# Mutational analysis of a minibinder against CheW

Target, the CheW protein from Chloroflexota: MPQNEPRSEEYLVVRLGDEYYALAGSAVREVARWRSPTPVPGSPPLLPGIINQRGVVLPVVDLRRLLGIEAAPPDRATRLVIIHQSSVRVALMVDTALDLLILQADDLLPPPVGLSQQRARLLHAVSQYDAHPLQIFNMEALISTLQEAG

Starting binder, 70 residues: RSLEDMSPAERLAYIRRRIRRLNRGDEDEDYVDEDDYEPEISAEEAFRRLRRQHSEIGMSDWELVRLMLQ

Predicted complex (target, then binder):
């Protein structure tokens, strides 16, 4: 009778440019269609604006801008991912949302050496999604980085 | 109907179904997902109300947004 099965976690797989990233499923509250945010004067490009999501005003963050990935205009596949992490609520703009993937600890590898300090700070691990590299966000570091911006 | 009443497991199951429905609907211009949210007031109006609540401390709009991240 197995009592100590390897722990597994669910991860939301998103696409940013030509790369695949994952957000901890425990932080994800909702995946919604893209809606143009209301611009806020003085905000940086990584924060295109705000939305009203179910009665709550949320900042929208473009993760491509945060990561230095070229940002194509939104299209019909563009998604907003509503995150609740570290008492912060935010809507993440992603090029699309693909899957909720179940990974075990053994599926996770340390991030590769040679990454910039910013990139290395933002990653918890790497894995695979359909034979593509999957970069798994450190959700606390993601929120901290957003709090430090501007 | 209410996302706030879901357990964590129920929320993940709902999100999985939502992703499948959204991605299936990308190719159908007439597709309307019944779970799509339509706010009664705009984000601009909701933000204007929030700004009035904080008007006594003289924050700029960007400073108010940064406060949301704290």
């Amino acid at each position: 009778m197995p009592q100590n099965e390897p722990r597994s976690e669910e991860y939301l797989v998103v696409r940013l440019g030509d790369e695949y990233y994952a957000l901890a499923g425990s932080a994800v509250r909702e995946v919604a269609r893209w809606r143009s945010p209301t611009p806020v004067p003085g905000s940086p490009p990584l924060l295109p604006g705000i939305i009203n999501q179910r009665g709550v005003v949320l900042p929208v963050v473009d993760l491509r801008r945060l990561l230095g990935i070229e940002a194509a205009p939104p299209d019909r596949a563009t998604r907003l991912v509503i995150i609740h992490q570290s008492s912060v609520r935010v809507a993440l703009m992603v090029d699309t949302a693909l899957d909720l993937l179940i990974l075990q600890a053994d599926d996770l590898l340390p991030p590769p050496v040679g990454l910039s300090q910013q990139r290395a700070r933002l990653l918890h691990a790497v894995s695979q999604y359909d034979a593509h590299p999957l970069q798994i966000f450190n959700m606390e570091a993601l929120i901290s980085t957003l709090q430090e911006a501007g | 109907r209410s996302l706030e009443d879901m357990s964590p497991a129920e929320r993940l199951a709902y999100i999985r179904r939502r992703i499948r429905r959204l991605n299936r609907g990308d190719e159908d211009e007439d597709y309307v997902d019944e779970d799509d949210y339509e706010p009664e007031i705009s984000a601009e109006e909701a933000f204007r109300r929030l700004r009035r609540q904080h008007s006594e401390i003289g924050m700029s709009d960007w400073e108010l947004v940064r406060l949301m991240l704290q």

Binder helix 1 lay across target strands bearing Val28, Val31 and Leu100, bordered by charged residues including Glu10, Glu30 and Arg79. A long binder loop ran past target Arg76, Arg33 and Asn52. Helices 2 and 3 covered a largely nonpolar target surface around Val40, Leu47, Ile50, Val57 and Pro59.

All structures and binding effects were computed rather than measured, and may be mistaken. Each mutant was made from and compared with the baseline, the best design up to that point.

## 1. Y14W/R18K

In helix 1, Tyr14 had no stable target contact, while Arg18 hydrogen-bonded to the backbone of target Val31. Predicted binding was essentially unchanged, and the baseline was retained. Trp14 rested against target Glu30, and Lys18 formed a salt bridge with it while keeping the backbone bond. These added contacts brought no evident benefit.

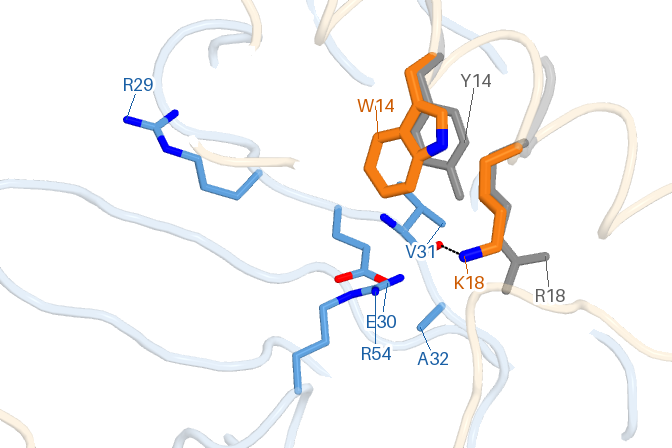
Y14W/R18K beside target Glu30, Val31 and Arg54, with old side chains gray, new ones orange and target residues blue. Here and below, any dashes link polar atoms that lie close in one sampled model; the text follows the consensus of the predictions, so the two can differ.

## 2. L12R/L22Y/M59L/R66K

In helix 1, Leu12 touched target Glu10, Gly25 and Leu100, and Leu22 touched target Val31, Arg33 and Arg79. Loop residue Met59 had no stable contact, and Arg66 in helix 3 grazed the target's C-terminal end. The mutations were predicted to leave binding about the same and were dropped. Arg12 formed a salt bridge with target Glu10 but lost Gly25, perhaps an even trade. Tyr22 added target Ala32, while Leu59 and Lys66 made little or no contact.

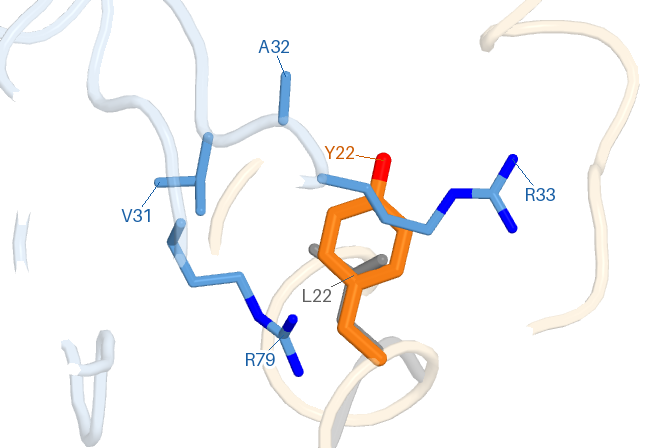
L22Y with target Val31, Ala32, Arg33 and Arg79.

## 3. L3W/R11Q/R16W/F47W

Near the binder's N terminus, Leu3 touched target Glu30 and Arg54. In helix 1, Arg11 lay against target Arg29, and Arg16 bonded to target Glu10 and the Leu100 backbone. Phe47 in helix 2 touched target Ile50. The combination was predicted to weaken binding greatly and was rejected. No reliable binding arrangement emerged. Losing the Arg16 salt bridge or accommodating three bulky tryptophans may have been responsible.

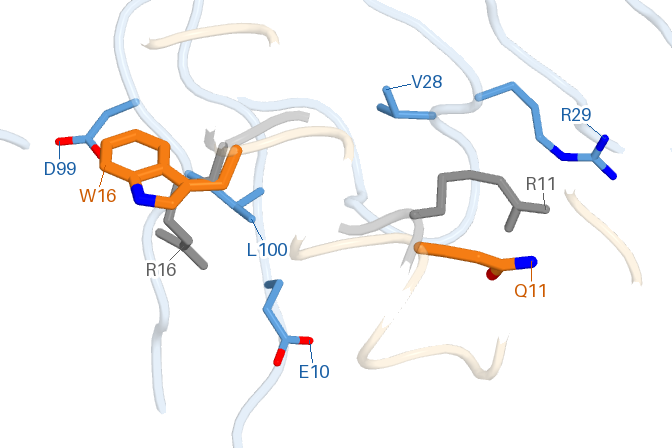
R11Q/R16W with target Glu10, Arg29 and Leu100.

## 4. R18K/E27D

Arg18 bonded to the backbone of target Val31, and loop residue Glu27 only brushed target Arg76. Predicted binding hardly moved, so the baseline stood. Both replacements kept the charge and contacts of their predecessors, which probably explained the tolerance.

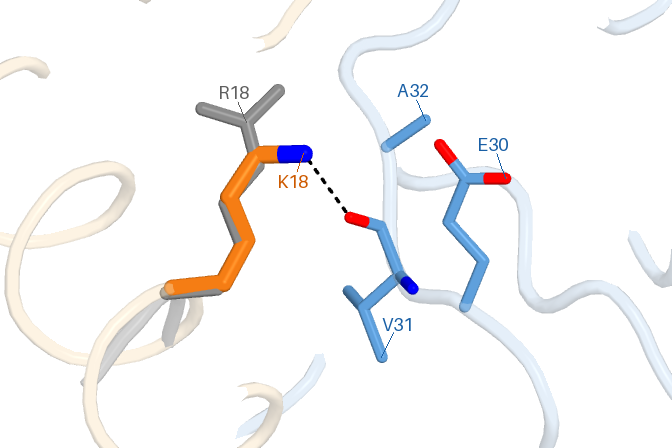
R18K with target Glu30, Val31 and Ala32.

## 5. N23I/D28F/E44N/D61Y

Asn23 in helix 1 hydrogen-bonded to target Arg79 and the Ala97 backbone, and the backbone of loop residue Asp28 bonded to target Arg76. Glu44 in helix 2 grazed target Thr38, and Asp61 in helix 3 grazed target Val40 and Pro41. Much weaker binding was predicted, and the mutant was discarded. It could not be placed reliably on CheW. Isoleucine cannot make asparagine's side-chain hydrogen bonds, a plausible cause, although three negative charges were also removed.

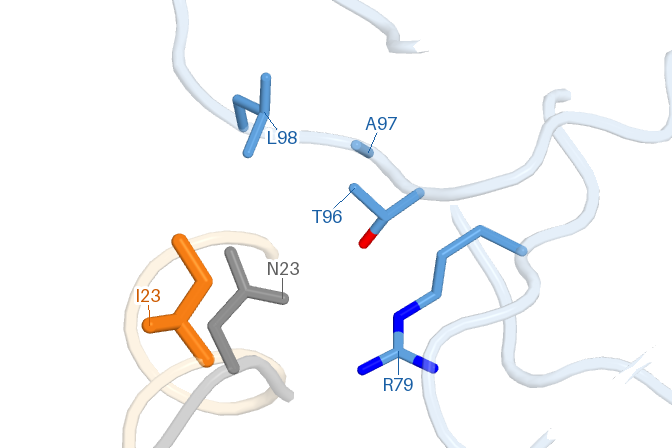
N23I with target Arg79, Thr96, Ala97 and Leu98.

## 6. A43P/H54F/I57S/M68L

Ala43 in helix 2 touched target Ile50, Ile51 and Asn52, and Met68 in helix 3 touched target Val57 and Pro59. Binder His54 and Ile57 lacked stable contacts. The set was predicted to be neutral and was not kept. Pro43 lost target Ile50, while binder Glu44 gained a hydrogen bond to target Thr38. Leu68 preserved methionine's contacts, suggesting that either nonpolar side chain fitted.

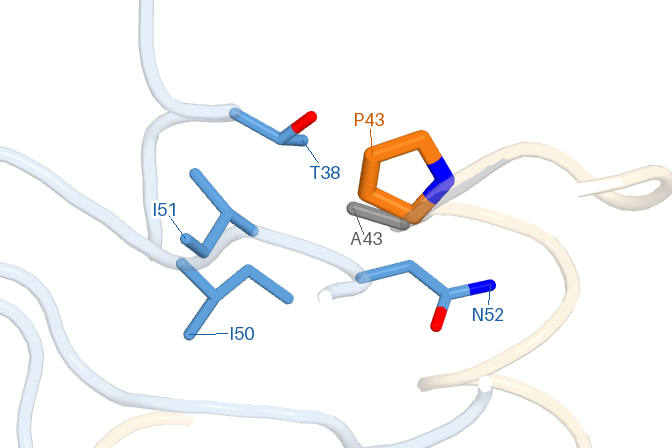
A43P with target Thr38, Ile50, Ile51 and Asn52.

## 7. L22E/Y37Q/W62T/M68S

Leu22 touched target Val31, Arg33 and Arg79, and loop residue Tyr37 engaged target Arg54 and Gly55. In helix 3, Trp62 covered target Gly42 to Pro44 and Leu47, and Met68 met target Val57 and Pro59. These mutations were predicted to weaken binding severely and were rejected. No dependable complex was obtained, probably because several large hydrophobic groups gave way to polar ones at once.

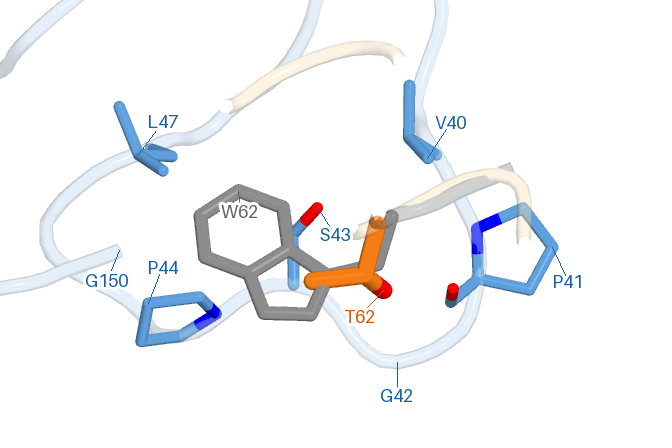
W62T with target Gly42, Ser43, Pro44 and Leu47.

## 8. E27D/A46L/S60T/M68L

Ala46 in helix 2 scarcely reached target Asn52 and Val57, while Met68 touched target Val57 and Pro59. In the loops, Glu27 brushed target Arg76 and Ser60 had no stable contact. The set was predicted to strengthen binding and became the baseline. Leu46 lay against target Asn52, Gly55, Val56 and Val57, Leu68 kept the existing contacts, and Asp27 and Thr60 made none that persisted. Filling space at position 46 was a plausible explanation, but no mutant isolated it.

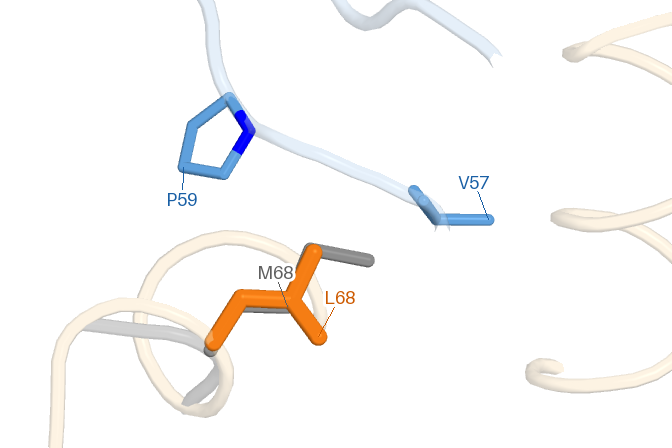
M68L with target Val57 and Pro59.

## 9. D27I/E29F

In the long loop, Asp27 lacked a stable contact and Glu29 formed a salt bridge with target Arg76. With little change in predicted binding, neither mutation was kept. Ile27 stayed uninvolved, and Phe29 lay against target Arg76. The salt bridge was apparently dispensable or offset by the new packing.

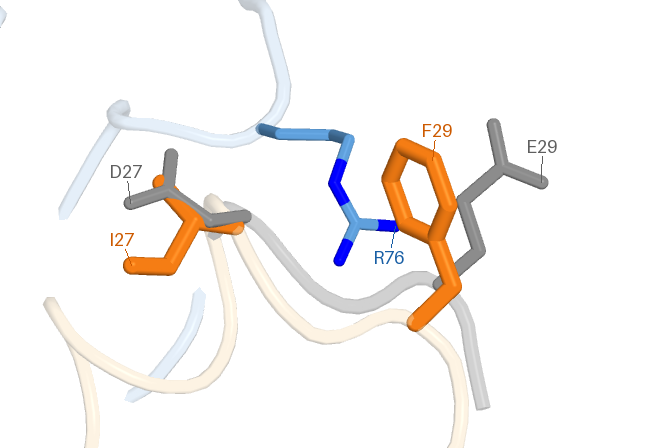
D27I/E29F with target Arg76.

## 10. D61I/V65L

In helix 3, Asp61 grazed target Val40 and Pro41, while Val65 sat against target Val40 and Leu47. The pair was predicted to weaken binding and was dropped. Ile61 reached target Val40 and Ser43, but Leu65 made only glancing contacts, and binder Tyr37 lost its contacts with target Gln53 to Gly55. The longer leucine may have fitted poorly and shifted the binder, though Ile61 could also have contributed.

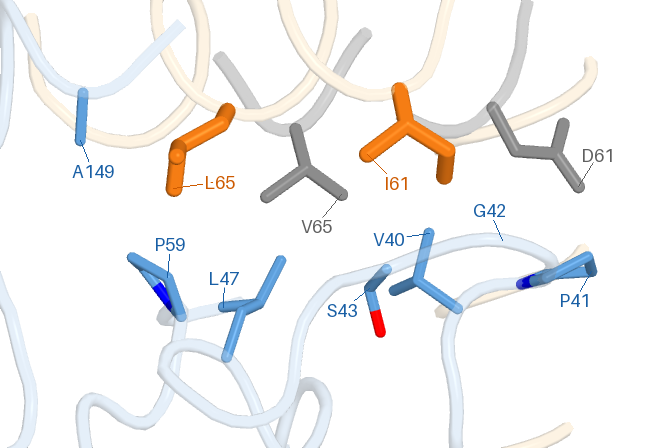
D61I/V65L with target Val40, Ser43, Leu47 and Pro59.

## 11. D26V/S55G

Asp26, at the end of helix 1, formed a salt bridge with target Arg79, and loop residue Ser55 had no stable contact. Stronger binding was predicted, and both mutations were carried forward. Val26 touched target Ala77 and made a backbone hydrogen bond to target Arg76, while binder Gly55 remained off the interface. Nonpolar packing may have outweighed the salt bridge, or glycine may have eased the turn after helix 2.

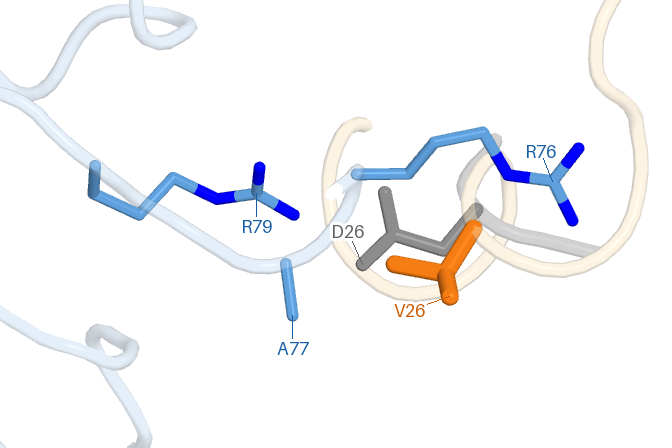
D26V with target Arg76, Ala77 and Arg79.

## 12. Y14W/E29P

Tyr14 still lacked a stable contact, and Glu29 now rested against target Arg76. Together the mutations were predicted to strengthen binding, giving a new baseline. Trp14 touched target Glu30, and binder Arg18 gained a salt bridge to that residue and regained its bond to the target Val31 backbone. Pro29 made no lasting contact but may have stiffened the loop. Since Y14W had been neutral alongside R18K, any benefit from tryptophan probably depended on its surroundings.

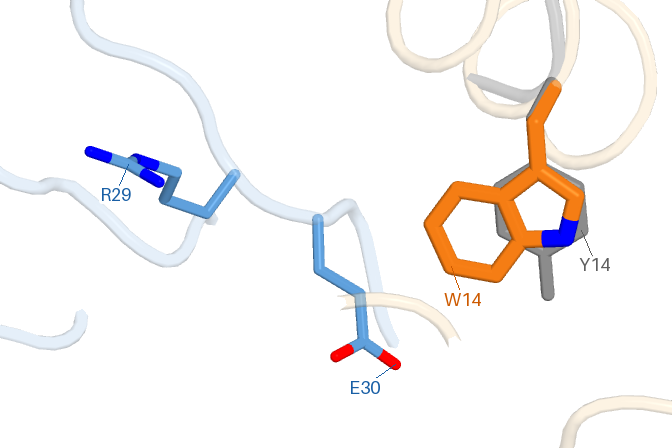
Y14W with target Arg29 and Glu30.

## 13. R18K/L22Y

Arg18 bonded to target Glu30 and Val31, and Leu22 touched target Val31 to Arg33 and Arg79. Predicted binding stayed level, leaving the baseline in place. Lys18 reproduced arginine's contacts. Tyr22 hydrogen-bonded to the backbone of target Arg33, but binder Asn23 lost its bonds to target Arg79 and Ala97, so gains and losses may have cancelled.

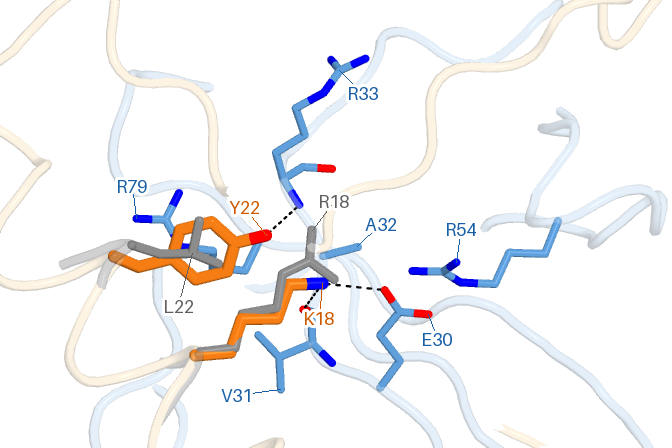
R18K/L22Y with target Glu30, Val31, Arg33 and Arg79.

## 14. L22Y/F47M

Leu22 occupied the target patch formed by Val31 to Arg33 and Arg79, and Phe47 touched target Ile50. This pairing was predicted to weaken binding and was rejected. Tyr22 lost target Val31, Met47 only skimmed target Ile50, and binder Ile41 and Ala43 lost contacts along the same target strand. Flexible methionine may have supported helix 2 less well than the aromatic ring, although the two mutations were not separated.

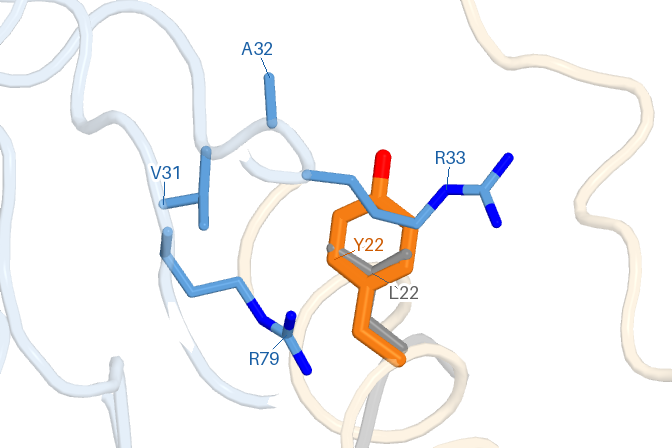
L22Y with target Val31, Ala32, Arg33 and Arg79.

## 15. S7G/L22Y

Ser7, just before helix 1, had no stable contact, while Leu22 touched target Val31 to Arg33 and Arg79. Predicted binding weakened, and the baseline was retained. Gly7 stayed off the interface, Tyr22 again lost target Val31, and binder Arg18 lost its salt bridge to target Glu30. Tyrosine had kept the Val31 contact in both neutral mutants, suggesting that this contact mattered. Glycine may also have loosened the start of the helix.

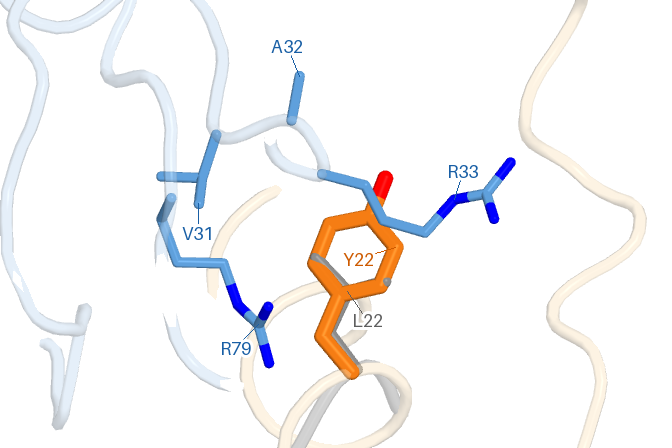
L22Y beside target Val31 to Arg33 and Arg79.

## 16. E34P/R66K

Loop residue Glu34 had no stable contact, and Arg66 hydrogen-bonded to the backbones of target Gln147 and Ala149. No appreciable change in binding was predicted, and the pair was not adopted. Pro34 remained uninvolved, Lys66 merely brushed target Gly150, and binder Leu22 lost target Val31 and Ala32. The contacts did not explain why these losses were tolerated.

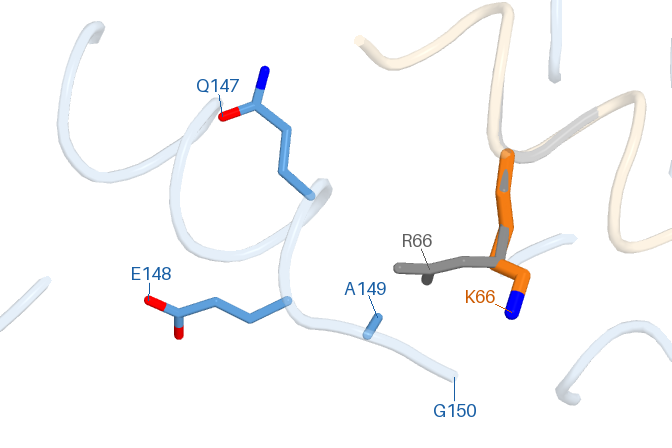
R66K with target Gln147 to Gly150.

## Final design and target preferences

The best design was mutant 12: RSLEDMSPAERLAWIRRRIRRLNRGVDDPDYVDEDDYEPEISAEELFRRLRRQHGEIGMTDWELVRLLLQ

It carried Y14W/D26V/E27D/E29P/A46L/S55G/S60T/M68L and was predicted to bind far more strongly than the starting design, with a confidently modelled interface.

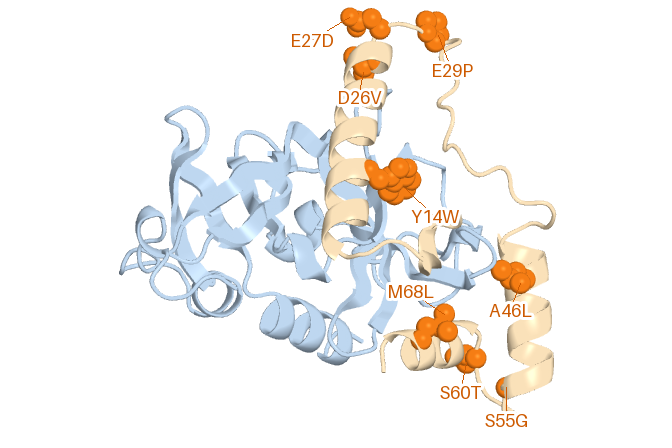
The final complex, with the target pale blue, the binder pale orange and side chains that differ from the start as orange spheres.

In helix 1, the predictions favored nonpolar side chains at binder positions 15, 19 and 22, covering target Val28, Val31 and Leu100. Polar groups bordered them: Arg16 facing target Glu10, arginine or lysine at 18 facing target Glu30 and Val31, and Asn23 facing target Arg79 and Ala97. In the loop, Tyr37 lay along target Asn52 to Gly55. The target's nonpolar surface was best matched by binder Phe47 on Ile50, Trp62 on the Gly42 to Leu47 loop, a compact Val65 near Val40, and leucine or methionine at 68 on Val57 and Pro59. Binder Leu46, Val26 and Trp14 each added packing in a favored mutant, always alongside other mutations.

The predictions argued against making several hydrophobic contact residues polar, or replacing the hydrogen-bonding Arg16 and Asn23 with hydrophobic groups. They also advised caution with Tyr22, Met47 and Leu65 in the binder, although all these warnings came from combined mutations. An added salt bridge did not reliably strengthen predicted binding.